# Side-chain swaps in a minibinder against a HalX domain-containing protein

The starting design is a 93-residue minibinder that lays two helices against a HalX domain-containing protein from Natrialbaceae.

Target sequence, possibly a single domain: MAPQSEHQERAFDLSREEQWVLHHTLLDRMESEVRSPADTDPPPLAVYRVFEKLEAGTHRFSQRERRCLRDELRQCVAAAETPDRDRPIAERLLVELETPDATDSVAEPLP

Starting design: SLSEKELEEFFKEARKEYRKKKRERKKLLIKLKAKAKFKSPSYGKKVRKLLFKFLLAMHAFKQIKKAQDVKAMEEFLKEQKELIKEMKELLKQ

Folding the sequences together gives this model.
Amino acid sequence: MAPQSEHQERAFDLSREEQWVLHHTLLDRMESEVRSPADTDPPPLAVYRVFEKLEAGTHRFSQRERRCLRDELRQCVAAAETPDRDRPIAERLLVELETPDATDSVAEPLP
Amino acid sequence: SLSEKELEEFFKEARKEYRKKKRERKKLLIKLKAKAKFKSPSYGKKVRKLLFKFLLAMHAFKQIKKAQDVKAMEEFLKEQKELIKEMKELLKQ
Repeated sequence: MAPQSEHQERAFDLSREEQWVLHHTLLDRMESEVRSPADTDPPPLAVYRVFEKLEAGTHRFSQRERRCLRDELRQCVAAAETPDRDRPIAERLLVELETPDATDSVAEPLP
Repeated sequence: SLSEKELEEFFKEARKEYRKKKRERKKLLIKLKAKAKFKSPSYGKKVRKLLFKFLLAMHAFKQIKKAQDVKAMEEFLKEQKELIKEMKELLKQ
């Protein structure tokens, strides 16, 4: 069972280019399993969930989903076959996703 | 009611059938993806739904095998046959 904070979603204001790079990256990840001749492990379910959120226009991601996105984007940035246009966009996405979660701001007492 | 050896043999044969059906679904998905390039967005969405079912089946197979649930495995393998029918029918469109 995941910790309660892992279910908390954080909203992102994704540009059109960021949405396209994310969508393409995740779709290629899922489709690579179809092309693989081996009986490999499937991608994490979070890949599938984030992709569905992107299709629905919902840009709110749990901590687990953000971790998954960071992992996929790191692979995208590192891959030689990644188009030169997409790499800096993926790098910006990584910076945005690595920003600490600020949703838990209730620790300061109020007068 | 199955002995330990009967259970082992059942899941060994189930894995063989699952892998055979998985290869068939992969071939169908490749054809569907290629066809979707020349079809409507709604056709492409149907192809993506079948892709999702394919990926979810991979997770389900692992979970059912881990649980050693014979009845769930039998139902799961039937579902893979139905998924193949769905893919073939969409491919005709």

Binder helix 1 offers basic side chains to target Glu31 and Asp39 and covers target Val34. Helix 2 rests on target Met30, Tyr48, Phe51 and a proline-rich loop, flanked by salt bridges to target Glu55 and Asp41.

All structures and binding effects here are computed, and none is measured. Each trial modifies the incumbent, the best design so far. Swapped residues always belong to the binder, and their contact partners to the target.

## Trial 1

Lys26Pro replaces a lysine that touches target Val34 and hydrogen-bonds to the loop backbone. Met58Val, His59Arg and Lys62Phe alter contacts with target Asp41, Pro42, Pro43 and Leu45. Benchmarked against the incumbent, the variant ranks far lower for predicted binding. No reliable pose emerges; proline cannot donate those hydrogen bonds and may distort helix 1.

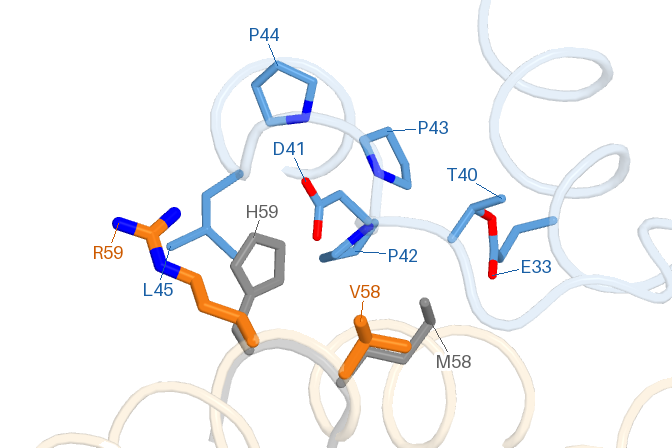
His59Arg and Met58Val overlaid on the incumbent's pose near target Pro42, Pro43 and Leu45, with old side chains gray, new ones orange and target residues blue. These views use one predicted model apiece and draw its polar contacts as dashes; the text follows the consensus of the predictions, so the two can differ.

## Trial 2

Leu29Phe, Leu51Ile and Leu55Met change leucines around target Met30 and Val34, while Lys62His changes the partner of Asp41. Of the two designs, the better predicted binder is the incumbent, by far. The variant cannot be placed confidently, perhaps because this patch needs a particular shape as well as hydrophobicity.

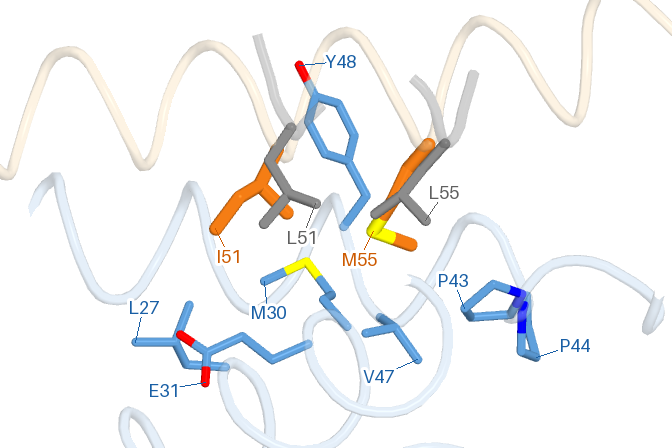
Leu55Met and Leu51Ile near target Met30, Pro43 and Tyr48.

## Trial 3

Arg19Glu and Lys22Ala replace partners of target Asp39, Lys26Met the loop-binding lysine, and Phe52Leu a ring against Met30, Tyr48, Phe51 and Glu52. The predicted consequence is that binding worsens sharply. The pose is uncertain, but removing three positive charges and adding a negative one probably suits the acidic loop poorly.

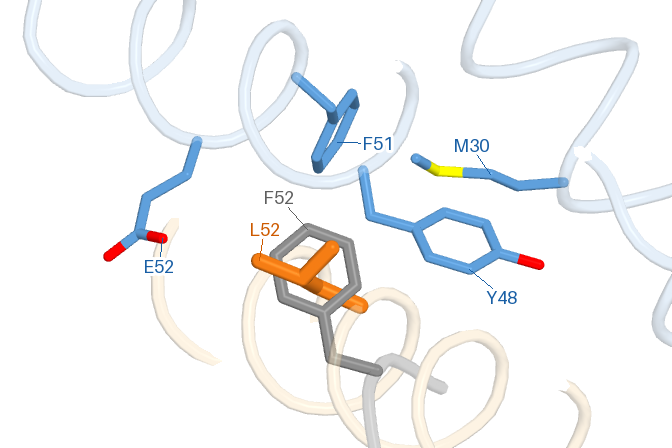
Phe52Leu beside target Met30, Tyr48, Phe51 and Glu52.

## Trial 4

Lys22Asn, Arg48Tyr and Lys62His change residues paired with target Asp39, Glu55 and Asp41, respectively, and Lys26Met changes the backbone contact. The variant is modelled as a severely compromised binder. It finds no dependable pose, plausibly because attraction to the acidic surface weakens at several points.

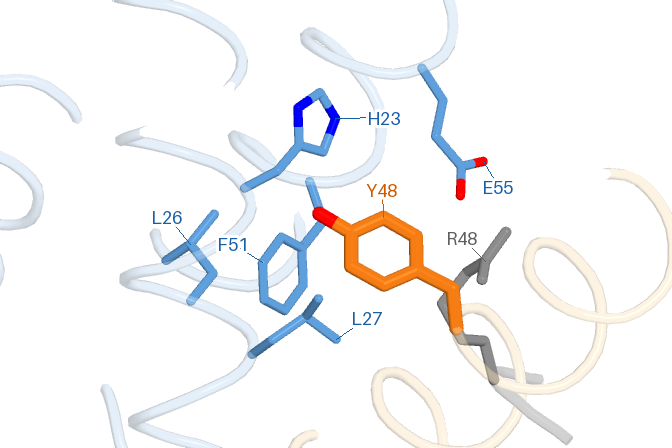
Arg48Tyr near target Leu27, Phe51 and Glu55.

## Trial 5

Lys26Glu reverses a charge beside the target loop, while Phe52Leu, Leu55Phe and Leu56Phe reshape the surface covering target Met30 and Tyr48. The variant is predicted to engage the target far less strongly than the incumbent. Its placement is unresolved; glutamate's inability to donate hydrogen bonds to backbone carbonyls may contribute.

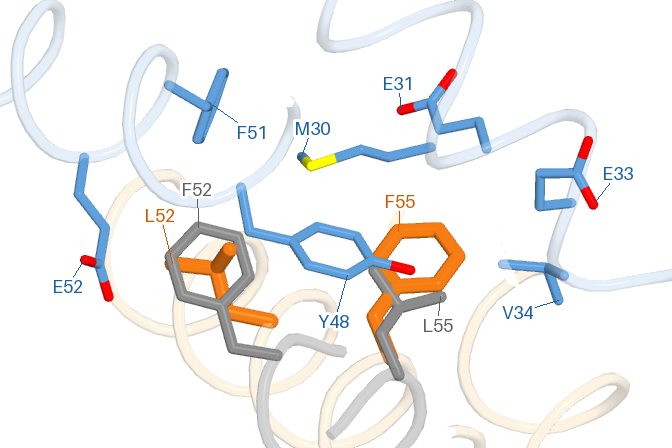
Leu55Phe and Phe52Leu near target Met30, Tyr48 and Phe51.

## Trial 6

Arg48Lys alters the contact with target Phe51 and Glu55, Met58Glu that with Pro42, and Lys62Ala the bridge to Asp41. Against the incumbent, the variant ranks lower for predicted binding. Binder Lys48 and Glu58 keep their predecessors' partners, but Ala62 makes no lasting contact. Losing that bridge while adding negative charge near the acidic loop is a likely cost.

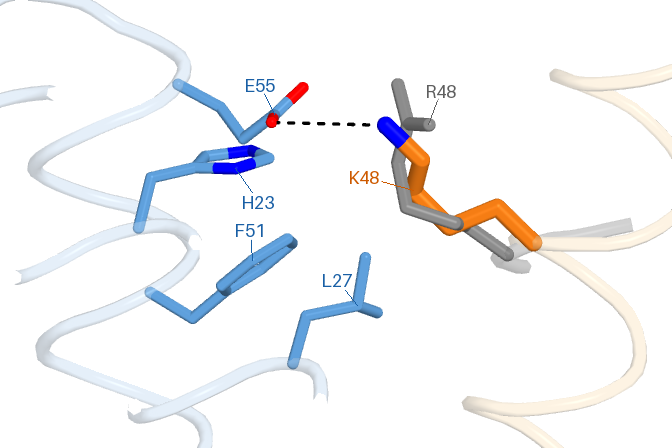
Arg48Lys beside target Phe51 and Glu55.

## Trial 7

Phe52Val shrinks the residue against target Met30, Tyr48, Phe51 and Glu52. Leu56Tyr enlarges one on Tyr48, and Met58Gln changes one on Pro42. Of the two designs, the better predicted binder is the variant, and all three swaps carry forward.

Binder Val52 retains target Phe51 and Glu52, while Tyr56 lies against Leu45, Tyr48 and Glu52 and hydrogen-bonds to the last. Binder Gln58 stays on Pro42, and Arg48 now also reaches target Leu27. The valine may make room for a tyrosine that supplies both a packing ring and a hydroxyl, although no swap is tested alone.

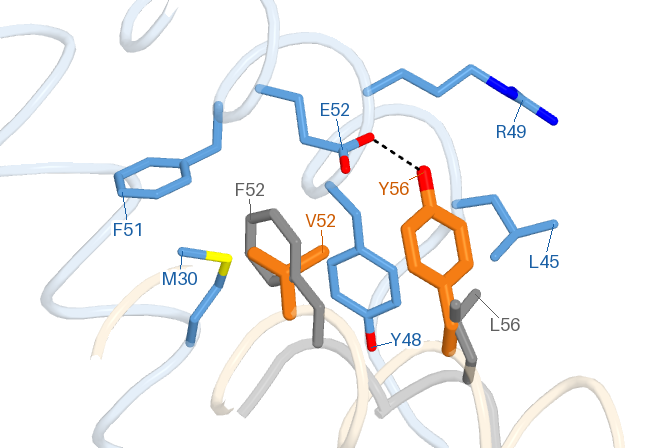
Phe52Val and Leu56Tyr near target Leu45, Tyr48, Phe51 and Glu52.

## Trial 8

Ile30Leu changes a residue grazing target Val34, Arg48Leu the partner of Glu55, and Leu51Lys and Val52Thr the cover over Met30, Phe51 and Glu52. The computed consequence is much weaker binding. No trustworthy pose results; a lost salt bridge and a charge beside nonpolar Met30 are plausible causes.

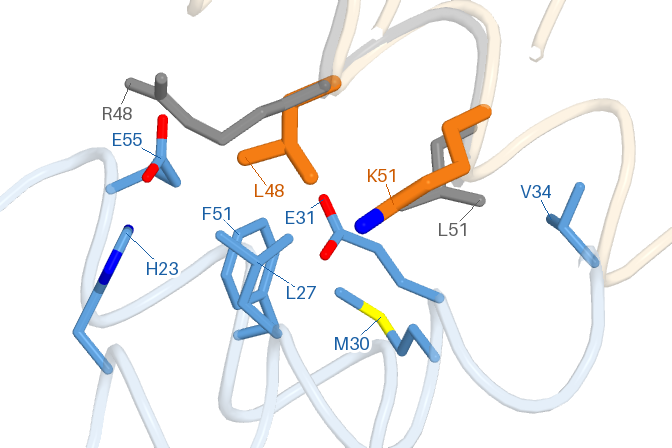
Arg48Leu and Leu51Lys overlaid on the incumbent's pose near target Met30, Phe51 and Glu55.

## Trial 9

Val52Lys, Phe54Lys and Leu55Ala replace residues whose partners include target Phe51, Val34 and Met30, respectively. The variant behaves in prediction as a heavily compromised binder. Its contacts are uncertain, but two lysines and a small alanine probably cover this hydrophobic patch poorly.

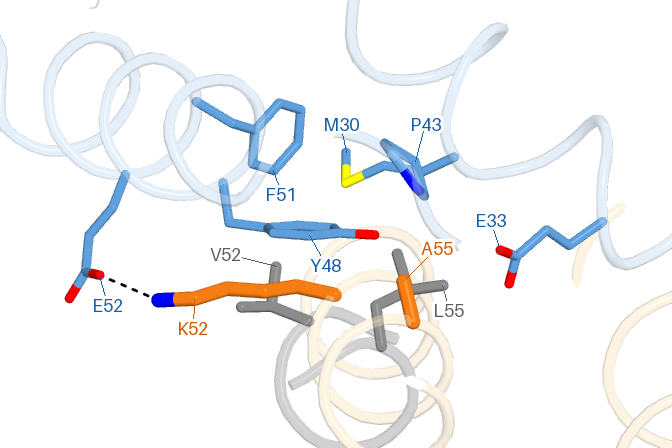
Val52Lys and Leu55Ala near target Met30, Tyr48 and Phe51.

## Trial 10

Arg48Gln, Tyr56Leu and Gln58Ser alter partners of target Glu55, Glu52 and Pro42, and Glu13Lys changes a residue without a stable contact. The variant is expected to engage the target much less strongly than the incumbent. No clear pose forms, possibly because the arginine's charge and the tyrosine's hydrogen bond disappear together.

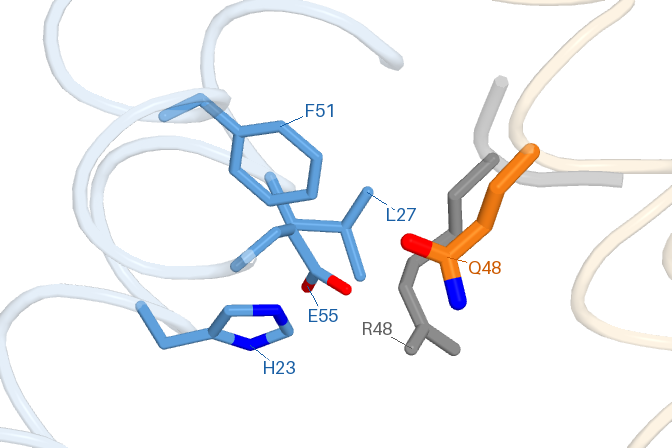
Arg48Gln near target Leu27, Phe51 and Glu55.

## Trial 11

Lys26Ser shortens the residue bonded to the target Ser36 backbone, Leu51Glu and Leu55Gln replace leucines on Met30, and Tyr56Phe alters the partner of Glu52. Compared with the incumbent, the variant ranks far lower for computed binding. Its position is unsettled; polar side chains over Met30 may be unfavorable.

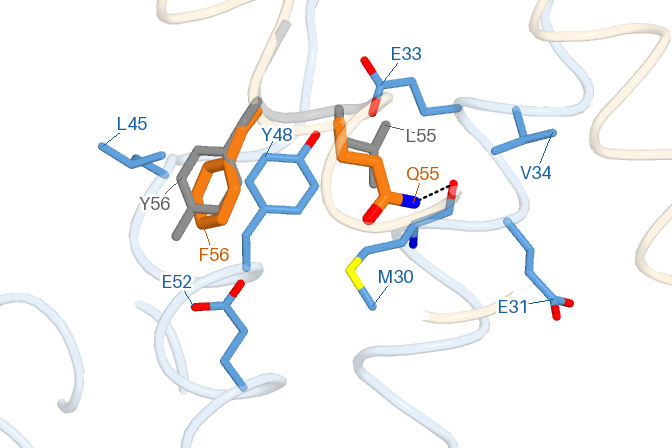
Leu55Gln and Tyr56Phe near target Met30, Tyr48 and Glu52.

## Trial 12

Arg48Lys, Val52Ala and Phe54Ile change residues touching target Glu55, Phe51 and Val34, respectively. Between variant and incumbent, predicted binding strongly favors the incumbent. There is no reliable pose to explain this, though three smaller side chains could loosen the packing even with charge preserved.

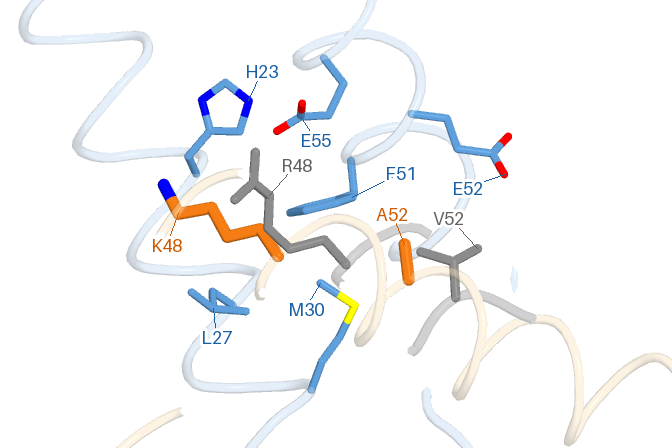
Arg48Lys and Val52Ala near target Phe51, Glu52 and Glu55.

## Trial 13

Lys33Glu changes the partner of target Glu31, and Lys45Phe a residue brushing Glu55. Val52Ala and Phe54Met alter contacts with Phe51 and Val34. The modelled consequence is that binding worsens greatly. The pose is undetermined, but repulsion between binder Glu33 and target Glu31 may contribute.

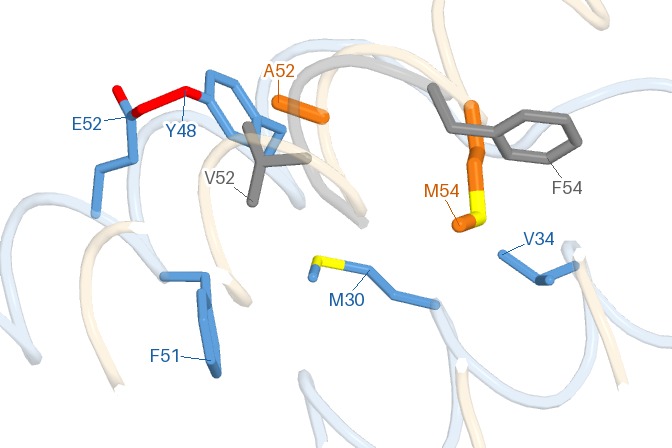
Val52Ala and Phe54Met near target Val34, Phe51 and Glu52.

## Trial 14

Lys26Asn, Tyr56Arg and His59Ser replace residues hydrogen-bonded to target Ser36, Glu52 and Pro43, while Arg48Lys changes the partner of Glu55. The variant is predicted to be a much poorer binder. It lacks a convincing pose, perhaps because asparagine and serine cannot reach the loop backbone and target Tyr48 loses neighboring rings.

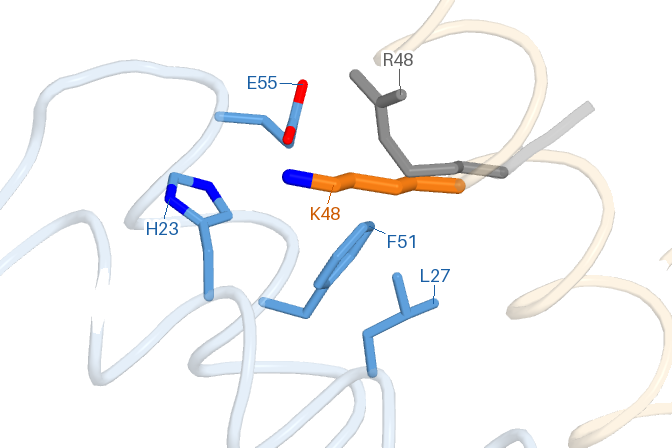
Arg48Lys near target Leu27, Phe51 and Glu55.

## Trial 15

Lys26His, Lys33Arg and Tyr56Phe alter polar contacts with target Ser36, Glu31 and Glu52. As modelled, the variant engages the target far less strongly than the incumbent. Its contacts cannot be assigned; losing the tyrosine hydroxyl and the reach and charge of binder Lys26 could both matter.

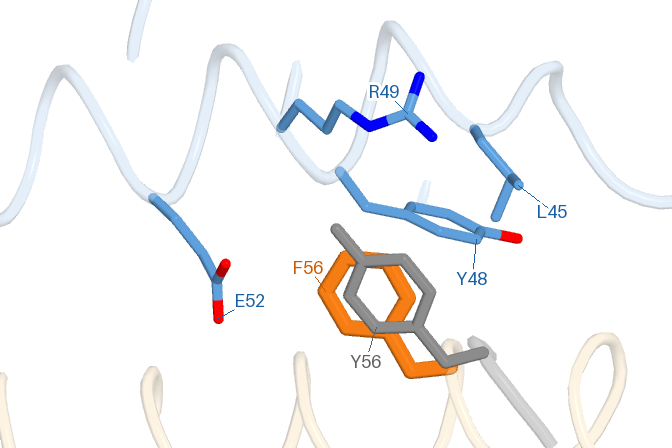
Tyr56Phe beside target Leu45, Tyr48 and Glu52.

## Trial 16

Phe54Arg replaces a ring on target Val34, while Gln58Lys, His59Ile and Lys62Asn change residues lining Asp41, Pro42 and Pro43. Set against the incumbent, the variant ranks far lower for predicted binding. No pose is well supported, possibly because isoleucine cannot hydrogen-bond to Pro43 and asparagine cannot form a salt bridge.

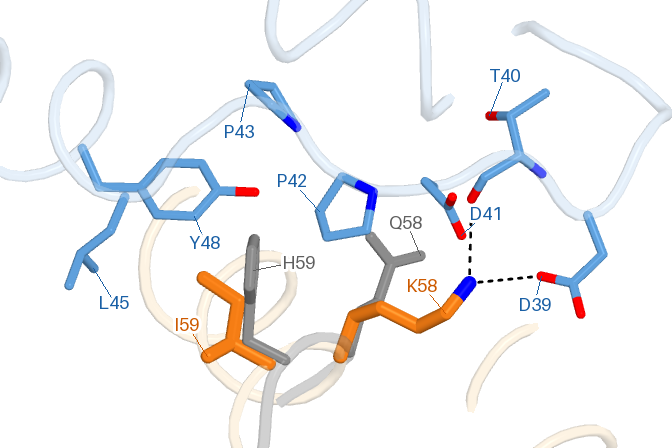
His59Ile and Gln58Lys near target Asp41, Pro42 and Pro43.

## Trial 17

Lys22Leu changes a residue only just reaching target Asp39, and Phe54Met one resting on Val34. Ala57Gly and Asp69Asn affect positions with no persistent target contact. Of the two designs, the variant is the better predicted binder, so it becomes the incumbent with all four swaps.

Binder Leu22 sits against target Ala38, while Met54 merely grazes Val34. The unchanged binder Lys26 gains a salt bridge to target Glu33 and hydrogen bonds to the backbone of Glu33 and Pro37. Leucine may help seat the loop around this lysine, but the individual contributions cannot be separated.

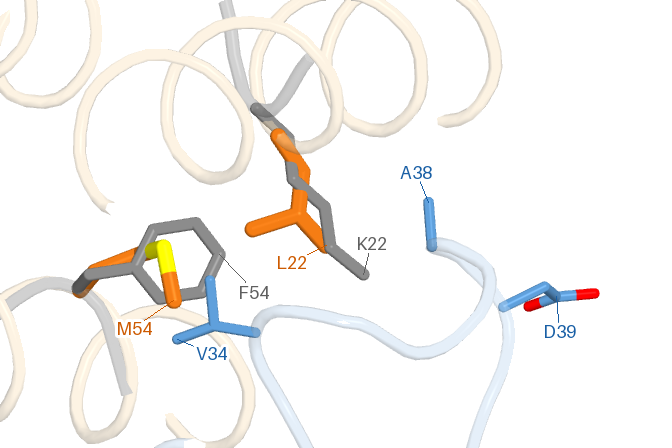
Lys22Leu and Phe54Met near target Val34, Ala38 and Asp39.

## Trial 18

Arg15Tyr replaces a partner of target Asp39, Lys26Leu the lysine bonded to Glu33, Ser36 and Pro37, and Leu55Met a contact with Met30, Glu33 and Tyr48. The predicted consequence is a steep fall in binding. The pose is unreliable, plausibly in part because leucine can make none of the lysine's polar bonds.

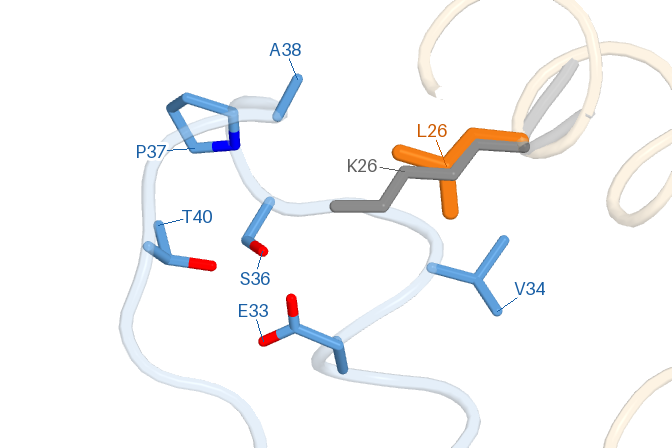
Lys26Leu overlaid on the incumbent's pose near target Glu33, Ser36 and Pro37.

## Trial 19

Arg48Glu reverses the charge facing target Glu55, Leu55Phe enlarges a residue on Met30, and Tyr56Leu replaces the ring against Leu45, Tyr48 and Glu52. The variant is modelled as a greatly compromised binder.

Binder Glu48 lies near the like-charged target Glu55, and Leu56 keeps only Tyr48. Binder Val52 and His59 lose touch with target Glu52 and Tyr48, respectively. Repulsion and lost contacts apparently outweigh the gains, which include Phe55 reaching target Pro42, Pro43 and Val47, and binder Lys45 bridging to Glu55.

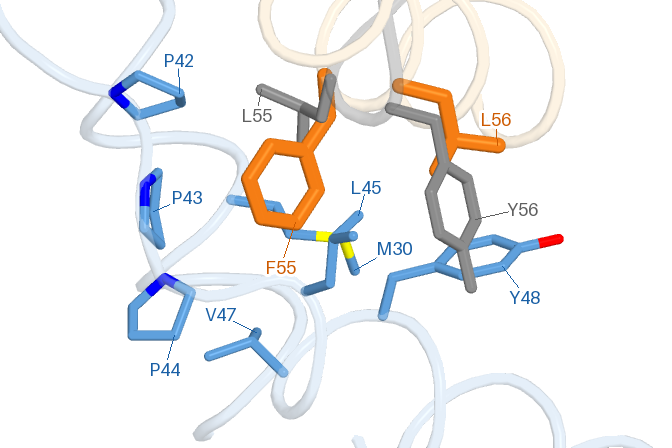
Leu55Phe and Tyr56Leu near target Met30, Pro43, Val47 and Tyr48.

## The final design and the target's preferences

The best design comes from trial 17 and is predicted to bind far better than the start. It carries Lys22Leu, Phe52Val, Phe54Met, Leu56Tyr, Ala57Gly, Met58Gln and Asp69Asn.

Final design: SLSEKELEEFFKEARKEYRKKLRERKKLLIKLKAKAKFKSPSYGKKVRKLLVKMLYGQHAFKQIKKAQNVKAMEEFLKEQKELIKEMKELLKQ

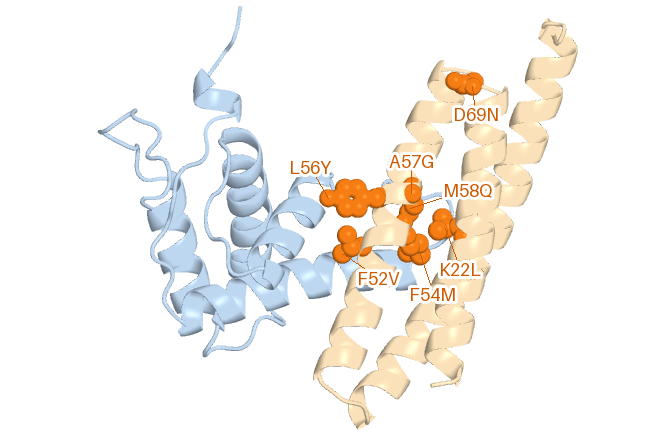
The whole final complex, with the target pale blue, the binder pale orange and side chains differing from the start as orange spheres.

The predictions favor a nonpolar center, with binder Leu51, Val52 and Leu55 over target Met30 and its aromatic neighbors, and Leu29 and Ile30 on target Val34. Beside it, they favor rings that both pack and hydrogen-bond: binder Tyr56 to target Glu52, and His59 to the target Pro43 backbone. Binder Leu22 covers target Ala38, and Gln58 hydrogen-bonds to target Glu33.

Around the rim, they favor long, positive side chains. Binder Arg15, Lys33, Arg48 and Lys62 pair with target Asp39, Glu31, Glu55 and Asp41, while Lys26 holds target Glu33 and the loop backbone.

Because swaps always come in groups, each position's role remains an inference. With that limit, the predictions argue against acidic residues facing target carboxylates, polar residues in the nonpolar center, and replacing binder Lys26, Arg48, Leu55, Tyr56 or His59.